Replacements in an antibody Fv directed at ApaG

The target was Protein ApaG from Chromohalobacter salexigens.

Target sequence: MSELVEHIQVHVEPEYQAGESAPGDQRYVFSYTITVHNRSAHSIQLLARHWKITQSSGKVQEVRGKGVIGQQPLIGPGQQFRYTSRAVLDGPVGVMEGSYTCLDTTEQRAFEVPIAAFRLAGPNQVH

Starting Fv, numbered sequentially along each chain: VH: QVQLVQSGAEVKKPGSSVKVSCKASGYTFSSYLIHWVRQAPGQGLEWMGIILPGYVFRYYNQRFKGRVTITADESTSTAYMELSSLRSEDTAVYYCARGSLGNFLFDYWGQGTLVTVSS VL: DIVMTQTPLSLSVTPGQPASISCRSSQSLVNSAGDSSLHWYLQKPGQSPQLLIYKASNRFSGVPDRFSGSGSGTDFTLKISRVEAEDVGVYYCMQNLGDEDTFGQGTKLEIK

Predicted structure:
Amino acid sequence: MSELVEHIQVHVEPEYQAGESAPGDQRYVFSYTITVHNRSAHSIQLLARHWKITQSSGKVQEVRGKGVIGQQPLIGPGQQFRYTSRAVLDGPVGVMEGSYTCLDTTEQRAFEVPIAAFRLAGPNQVH
Amino acid sequence: QVQLVQSGAEVKKPGSSVKVSCKASGYTFSSYLIHWVRQAPGQGLEWMGIILPGYVFRYYNQRFKGRVTITADESTSTAYMELSSLRSEDTAVYYCARGSLGNFLFDYWGQGTLVTVSS
Amino acid sequence: DIVMTQTPLSLSVTPGQPASISCRSSQSLVNSAGDSSLHWYLQKPGQSPQLLIYKASNRFSGVPDRFSGSGSGTDFTLKISRVEAEDVGVYYCMQNLGDEDTFGQGTKLEIK
């Protein structure tokens, strides 16, 4: 039996939010829209998130919390969950990576879903 | 029978650190959360942090400003809470409590560990 | 932080009489599933806290039916229909909606 995590797909769409940013105040706002697609035969519940944000300066931020956007969504077999959240950086470029802690509700076991690094970049960084 | 047994009372000097242990038995250690809560003498309850043993999931009350570290050792089914840069206001009974994964509720509590910080 | 405010802070009750404890939060405790993330604990003298009521109104296993919880949003109530000597202790409401759990100040219940 293949690992359950191999059937959980995570897609991330980051976007710079110029209207919420203030570069003169070293505030750079990014949204990121994440789709978690459960291609397994089991129901899963997204319990917790862990993000590591590394700016080009080498500064590291960590974000941890219960669920996402105030939810611990239950994602059935073949179903997906999509949400948008924000990251605020004090510089125009960063890399975000992390993991979700999920519950396999069929087996009543926790497992980790890694999230591959993705880039956060302001407008001058993406010609 | 679910049981959480904590280490004994400690007396510490200001500026030092304390590490309280919480040994779990009667259930699968990595299938439940461990919370840490403290209670100063004559005061209410203050949540300190949480861990899921065997996983990366852990986080701490921001009021402690990085003074708290929570760890777990699966081989001994023991969770630990370390509080650094101790002050007299850190004098309290420190509790561990088991939490369910689905709702993060505390169901079984340890007996508590009195930590006294005095010069 | 979500601030939890309990009233009263102390309560003296004749055995067999009802008791009521109020808990108010600084913001709504309704989660995305529609559940109230508000729970009640009892700490009896010399003991560790124990769970009484979860999700505002559900009695935890082994809790007598004289205990009941109600409320939604920001206002919650714990009721004891007939207080018994074993009910003495400090009652805490607790929220776990946010990333950081917070407790009310506690309500000390005593028998007259």

Every structure and outcome below was a computed prediction, not a laboratory measurement.

The modeled complex suggested that heavy Y55F + light S32N tightened binding relative to the starting design, and this variant became the reference. Without its hydroxyl, heavy Phe55 lost a hydrogen bond to the target's Ala110 backbone but lay against Phe111 as well as Ala110 and Glu112. Light Asn32 stayed against target Gln71. Broader ring packing may have helped, although neither replacement was tested alone.

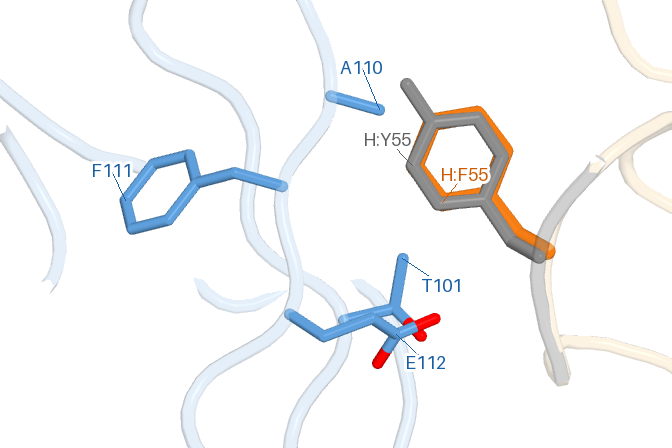
Heavy Y55F, with the old side chain gray, the new one orange, and target Ala110, Phe111 and Glu112 blue. The close-ups each come from a single predicted structure, whose polar contacts are dashed; the text goes by what most predictions agree on, which may be fewer bonds.

With heavy G102T + heavy F104S + light N32T, predicted affinity worsened greatly. Heavy Phe104 had covered target Leu47, Lys66 and Gln72, whereas serine made no lasting contact, suggesting that this patch needed a larger side chain. Heavy Val56 also lost its backbone hydrogen bonds to target Arg64 and Glu112, while light Thr32 gained a bond to the target's Gln72 backbone.

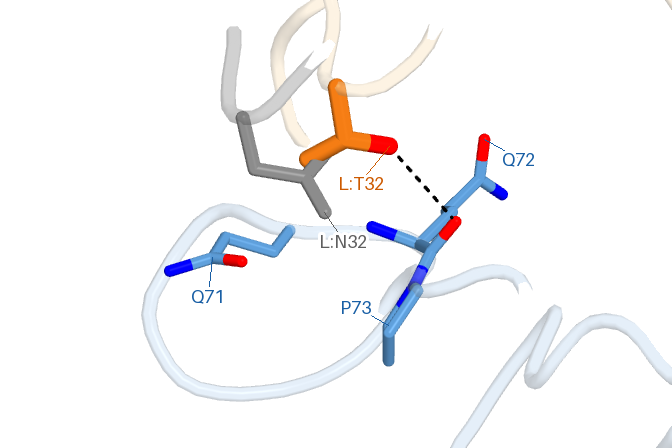
Light N32T beside target Gln71, Gln72 and Pro73.

Between the reference and heavy R58Q + Y59T, neither was the better predicted binder, so the reference stood. Heavy Gln58 gave up a backbone hydrogen bond to target Arg64, and heavy Thr59 retained target Arg64 and Gly65 but not Lys66. Heavy Ile50 now met that lysine, perhaps compensating.

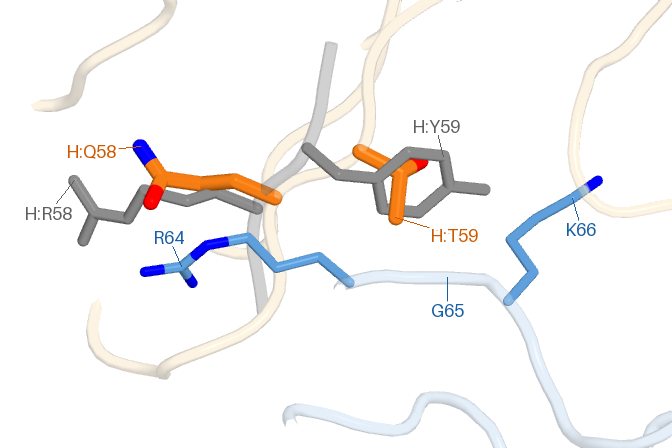
Heavy R58Q + Y59T with target Arg64, Gly65 and Lys66.

Modeling indicated that heavy F55L + F57V + Y59N loosened binding sharply. The three aromatic rings had rested on several target strands, including Ala110, Ala48 and Gly65. With all three removed, the Fv could not be placed reliably, so new contacts could not be assessed.

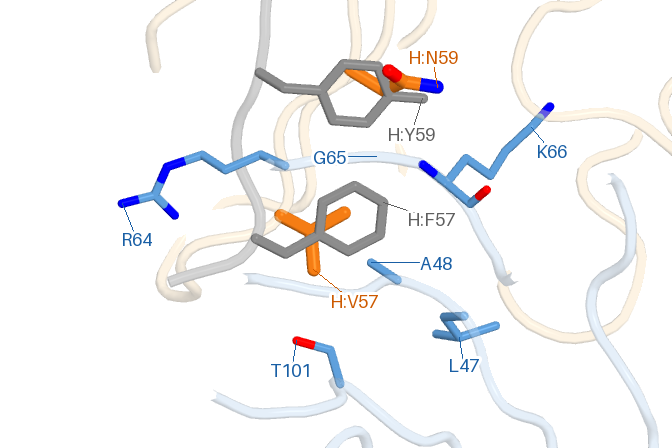
Heavy F57V + Y59N with target Leu47, Ala48, Arg64, Gly65, Lys66 and Thr101.

For heavy F55G + light N32S, computed affinity fell steeply. Glycine only grazed target Glu112 where the ring had spanned Ala110 to Glu112, and the Fv shifted, bringing heavy Thr28 and Ser31 onto target Arg109. Light Ser32 still engaged target Gln71, making the missing ring the likelier cause.

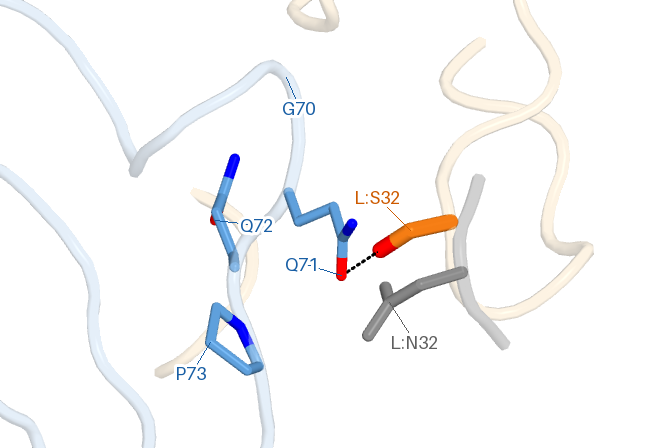
Light N32S near target Gly70, Gln71, Gln72 and Pro73.

Of the reference and heavy L101F + light D99Q, the reference was by far the better predicted binder. Heavy Phe101 lost the contacts that leucine had made with target Leu47 and Leu103. Neutral light Gln99 still bonded to the target's Lys66 backbone but could not replace the salt bridge to Arg49. Heavy Val56 again lost both backbone bonds.

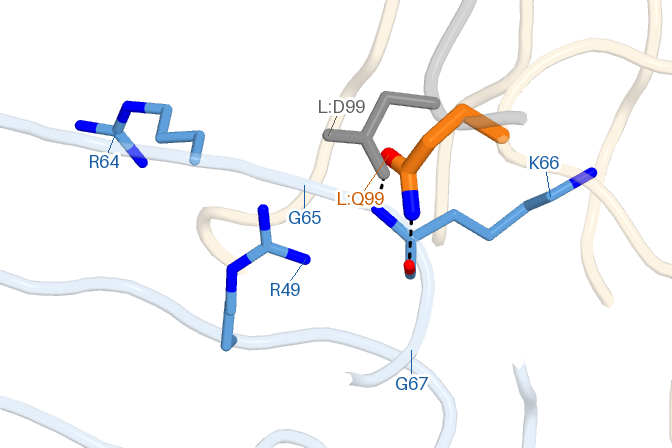
Light D99Q with target Arg49, Gly65 and Lys66.

In the modeled complex, heavy S31R + F57L + R58E tightened binding, and the variant became the reference. Heavy Leu57 kept the phenylalanine's contacts with target Ala48 and Thr101 but not Leu47. Heavy Glu58 lost the backbone bond to target Arg64, and heavy Arg31 approached the likewise positive target Arg109. These contacts did not explain the gain, though a negative charge near Arg64 may have contributed.

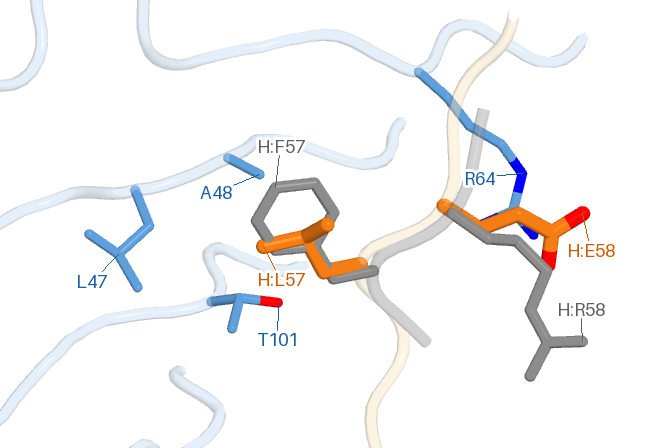
Heavy F57L + R58E with target Leu47, Ala48, Arg64 and Thr101.

After heavy R31D + heavy L57T + light L97Q, expected affinity was far lower. Heavy Thr57 traded packing against target Ala48 and Thr101 for a hydrogen bond to Thr101, while the other new residues made little contact. Heavy Val56 lost its bond to target Glu112, and heavy Tyr59 left target Arg64 and Lys66. A polar group seemed a poor substitute for leucine here.

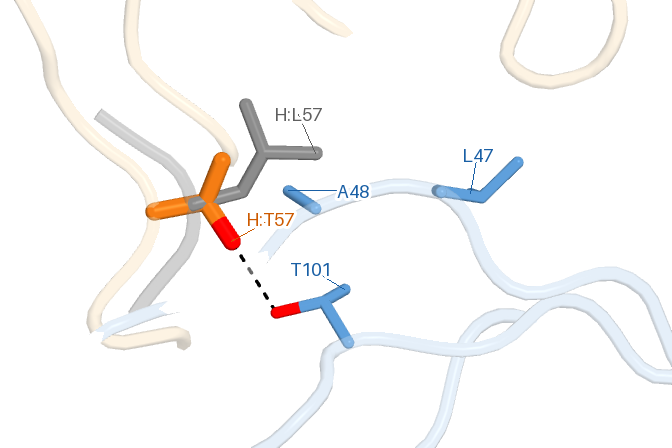
Heavy L57T beside target Leu47, Ala48 and Thr101.

Comparing heavy V56K + heavy E58D + light N32Y with the reference, the prediction favored neither, and the reference was retained. Heavy Lys56 lost target His50 and Arg64 but kept its backbone bond to Glu112. Heavy Asp58 formed a salt bridge with target Arg64 and light Tyr32 extended to target Gln72, possibly offsetting those losses.

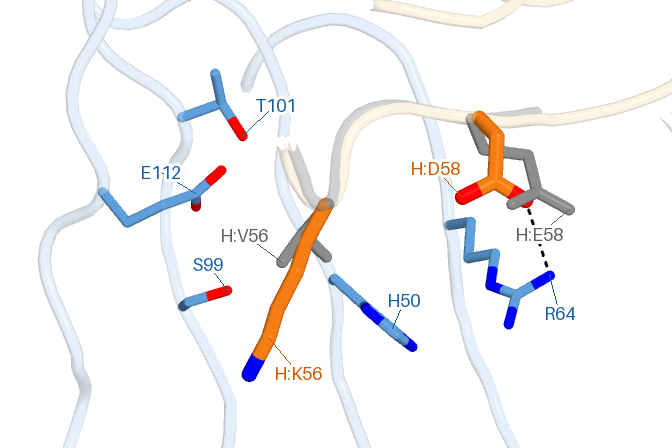
Heavy V56K + E58D with target His50, Arg64 and Glu112.

The model suggested that heavy L33F + heavy E58R + light N32S left binding essentially unchanged, and the variant was not kept. Heavy Phe33 only brushed target Leu47, heavy Arg58 lay against target Arg64 despite their like charges, and light Ser32 let go of target Gln71. Light Asp99 also lost its salt bridge. The contacts did not show why this cost so little.

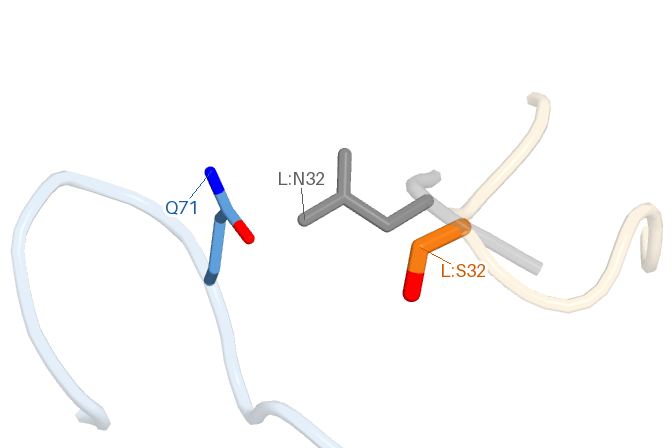
Light N32S and target Gln71.

With heavy S100I + F104W, predicted affinity was maintained, and the reference stayed. Heavy position 100 made no steady contact before or after. Heavy Trp104 preserved the packing on target Leu47 and Lys66 and added a hydrogen bond to Gln72, but heavy Tyr59 lost its contact with that lysine.

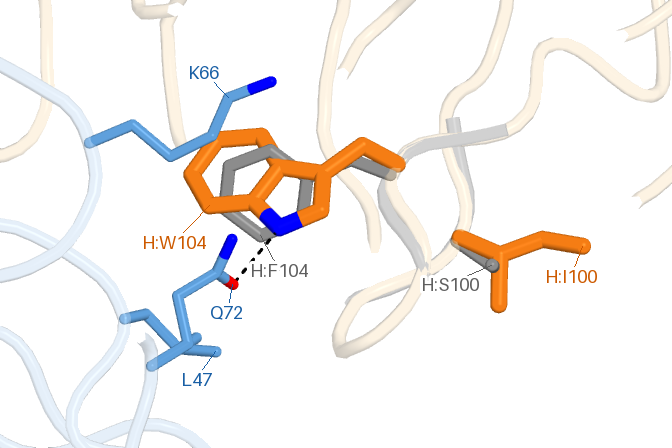
Heavy S100I + F104W with target Leu47, Lys66 and Gln72.

Between the reference and heavy V56K + L57Y + E58D, the reference was predicted to bind far better. Heavy Tyr57 reached target Gly65 and Lys66 instead of Thr101, heavy Tyr59 lost target Arg64 and Lys66, and heavy Lys56 made neither backbone bond. Because V56K + E58D had been tolerated alongside light N32Y, the tyrosine at heavy 57 was the likeliest source of disruption.

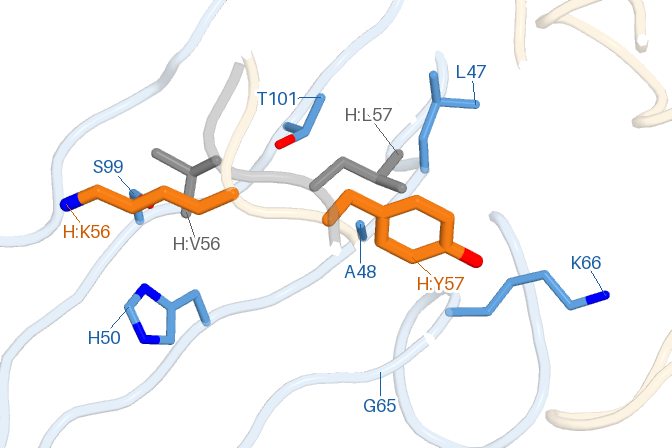
Heavy V56K + L57Y with target Ala48, His50, Gly65, Lys66 and Thr101.

The modeled complex indicated that heavy L52M + heavy V56Q + light G98E loosened binding greatly. Heavy Met52 settled on target Thr101, and light Glu98 gained a backbone bond to target Lys66. However, heavy Gln56 kept only the bond to target Arg64, losing His50 and Glu112, and heavy Phe55 also left that glutamate. Disengagement from Glu112 may have outweighed the additions.

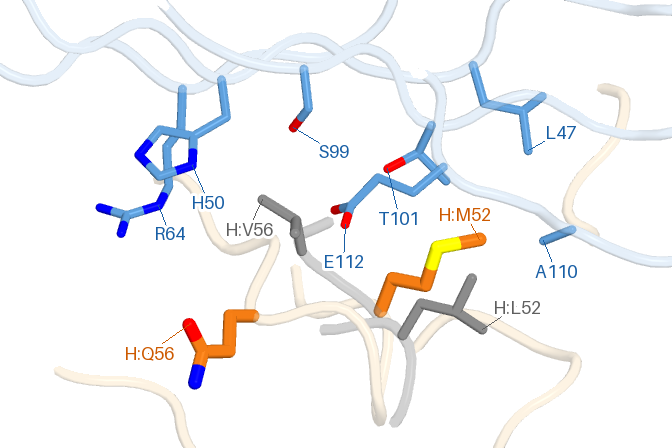
Heavy L52M + V56Q with target His50, Arg64, Thr101 and Glu112.

For heavy R31D + L57D, computed affinity worsened greatly. Heavy Asp31 found no stable partner, despite being opposite in charge to target Arg109. Heavy Asp57, like threonine earlier, exchanged packing for a hydrogen bond to target Thr101, and heavy Val56 lost both backbone bonds and its contact with target His50. This again suggested that the surface around Ala48 suited a nonpolar partner.

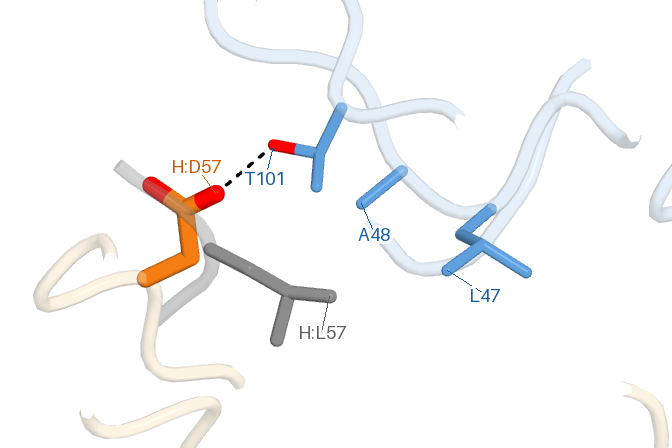
Heavy L57D beside target Leu47, Ala48 and Thr101.

Of the reference and heavy S30N + G102S + F104W, the variant was the slightly better predicted binder and became the reference. Heavy Asn30 and Ser102 made no persistent contacts, and heavy Trp104 covered target Leu47 and Lys66 as phenylalanine had. Heavy Phe55 regained target Phe111, and heavy Glu58 rested on target Arg64. The small gain could not be assigned to one replacement, particularly as F104W had already appeared in a neutral variant.

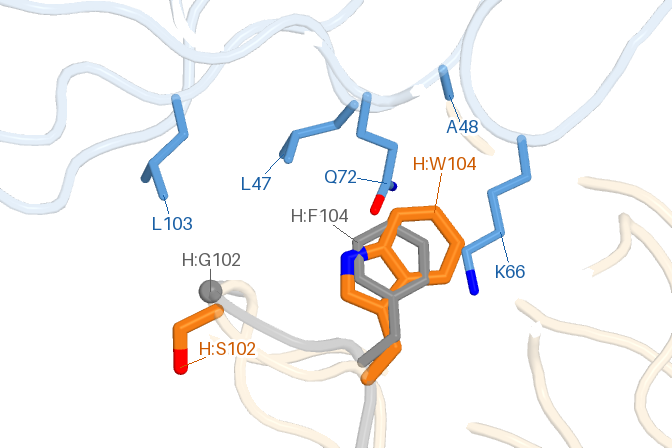
Heavy G102S + F104W with target Leu47, Lys66, Gln72 and Leu103.

Modeling suggested that heavy V56N + L57H + W104L loosened binding sharply. Heavy Asn56 lost valine's packing and both backbone bonds, and heavy Phe55 left target Phe111 and Glu112. Heavy His57 kept its packing and added a bond to target Thr101, while heavy Leu104 exchanged target Leu47 for Gln72. The losses around heavy 56 offered a plausible explanation.

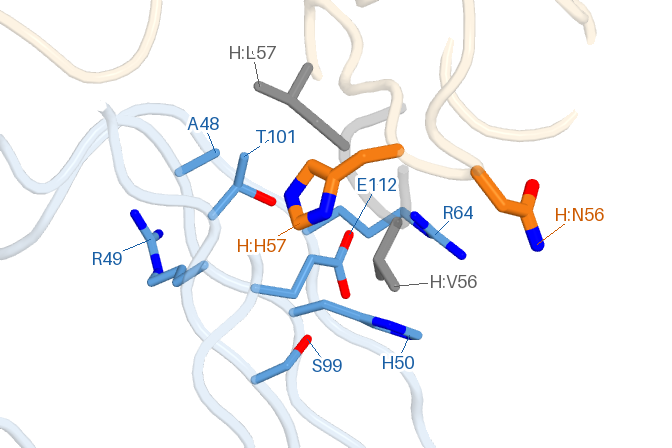
Heavy V56N + L57H with target Ala48, His50, Arg64, Thr101 and Glu112.

The best design carried heavy S30N + S31R + Y55F + F57L + R58E + G102S + F104W and light S32N. Its interface was modeled with confidence, and it was predicted to bind far better than the starting Fv.

Final sequence: VH: QVQLVQSGAEVKKPGSSVKVSCKASGYTFNRYLIHWVRQAPGQGLEWMGIILPGFVLEYYNQRFKGRVTITADESTSTAYMELSSLRSEDTAVYYCARGSLSNWLFDYWGQGTLVTVSS VL: DIVMTQTPLSLSVTPGQPASISCRSSQSLVNNAGDSSLHWYLQKPGQSPQLLIYKASNRFSGVPDRFSGSGSGTDFTLKISRVEAEDVGVYYCMQNLGDEDTFGQGTKLEIK

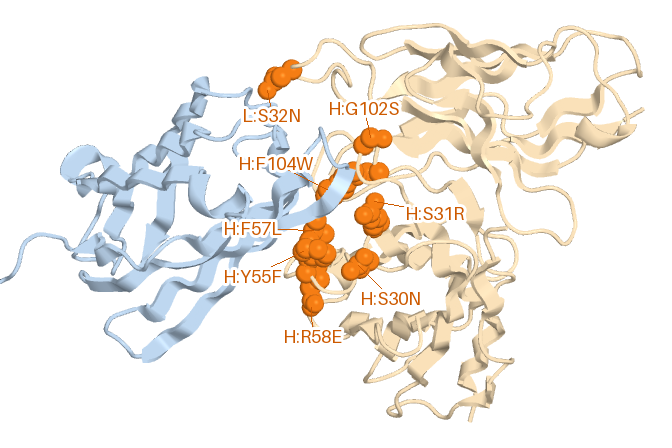
The final complex, with the target pale blue, the binder pale orange and side chains that differ from the start as orange spheres.

Overall, the predictions favored an interface centered on heavy residues 55 to 59 in CDR-H2, although every preference was inferred from combined replacements. They favored phenylalanine at heavy 55 over target Ala110 to Glu112, valine at heavy 56 against target His50, and nonpolar leucine or phenylalanine at heavy 57 over target Ala48 and Thr101. The backbone hydrogen bond from heavy 56 to target Glu112 stood out: every variant that lost it was predicted to bind far worse, and lysine was tolerated there when it survived.

Around this core, the predictions favored an aromatic ring at heavy 104 over target Leu47 and Lys66, leucine at heavy 101 and aspartate at light 99, though the latter's salt bridge to target Arg49 was not always needed. Heavy 58 and light 32 accepted varied side chains, and heavy 59 accepted tyrosine or threonine. The changes to avoid were removing the ring at heavy 55 or 104, placing an amide at heavy 56, and introducing a polar or charged group at heavy 57, even one that added a hydrogen bond.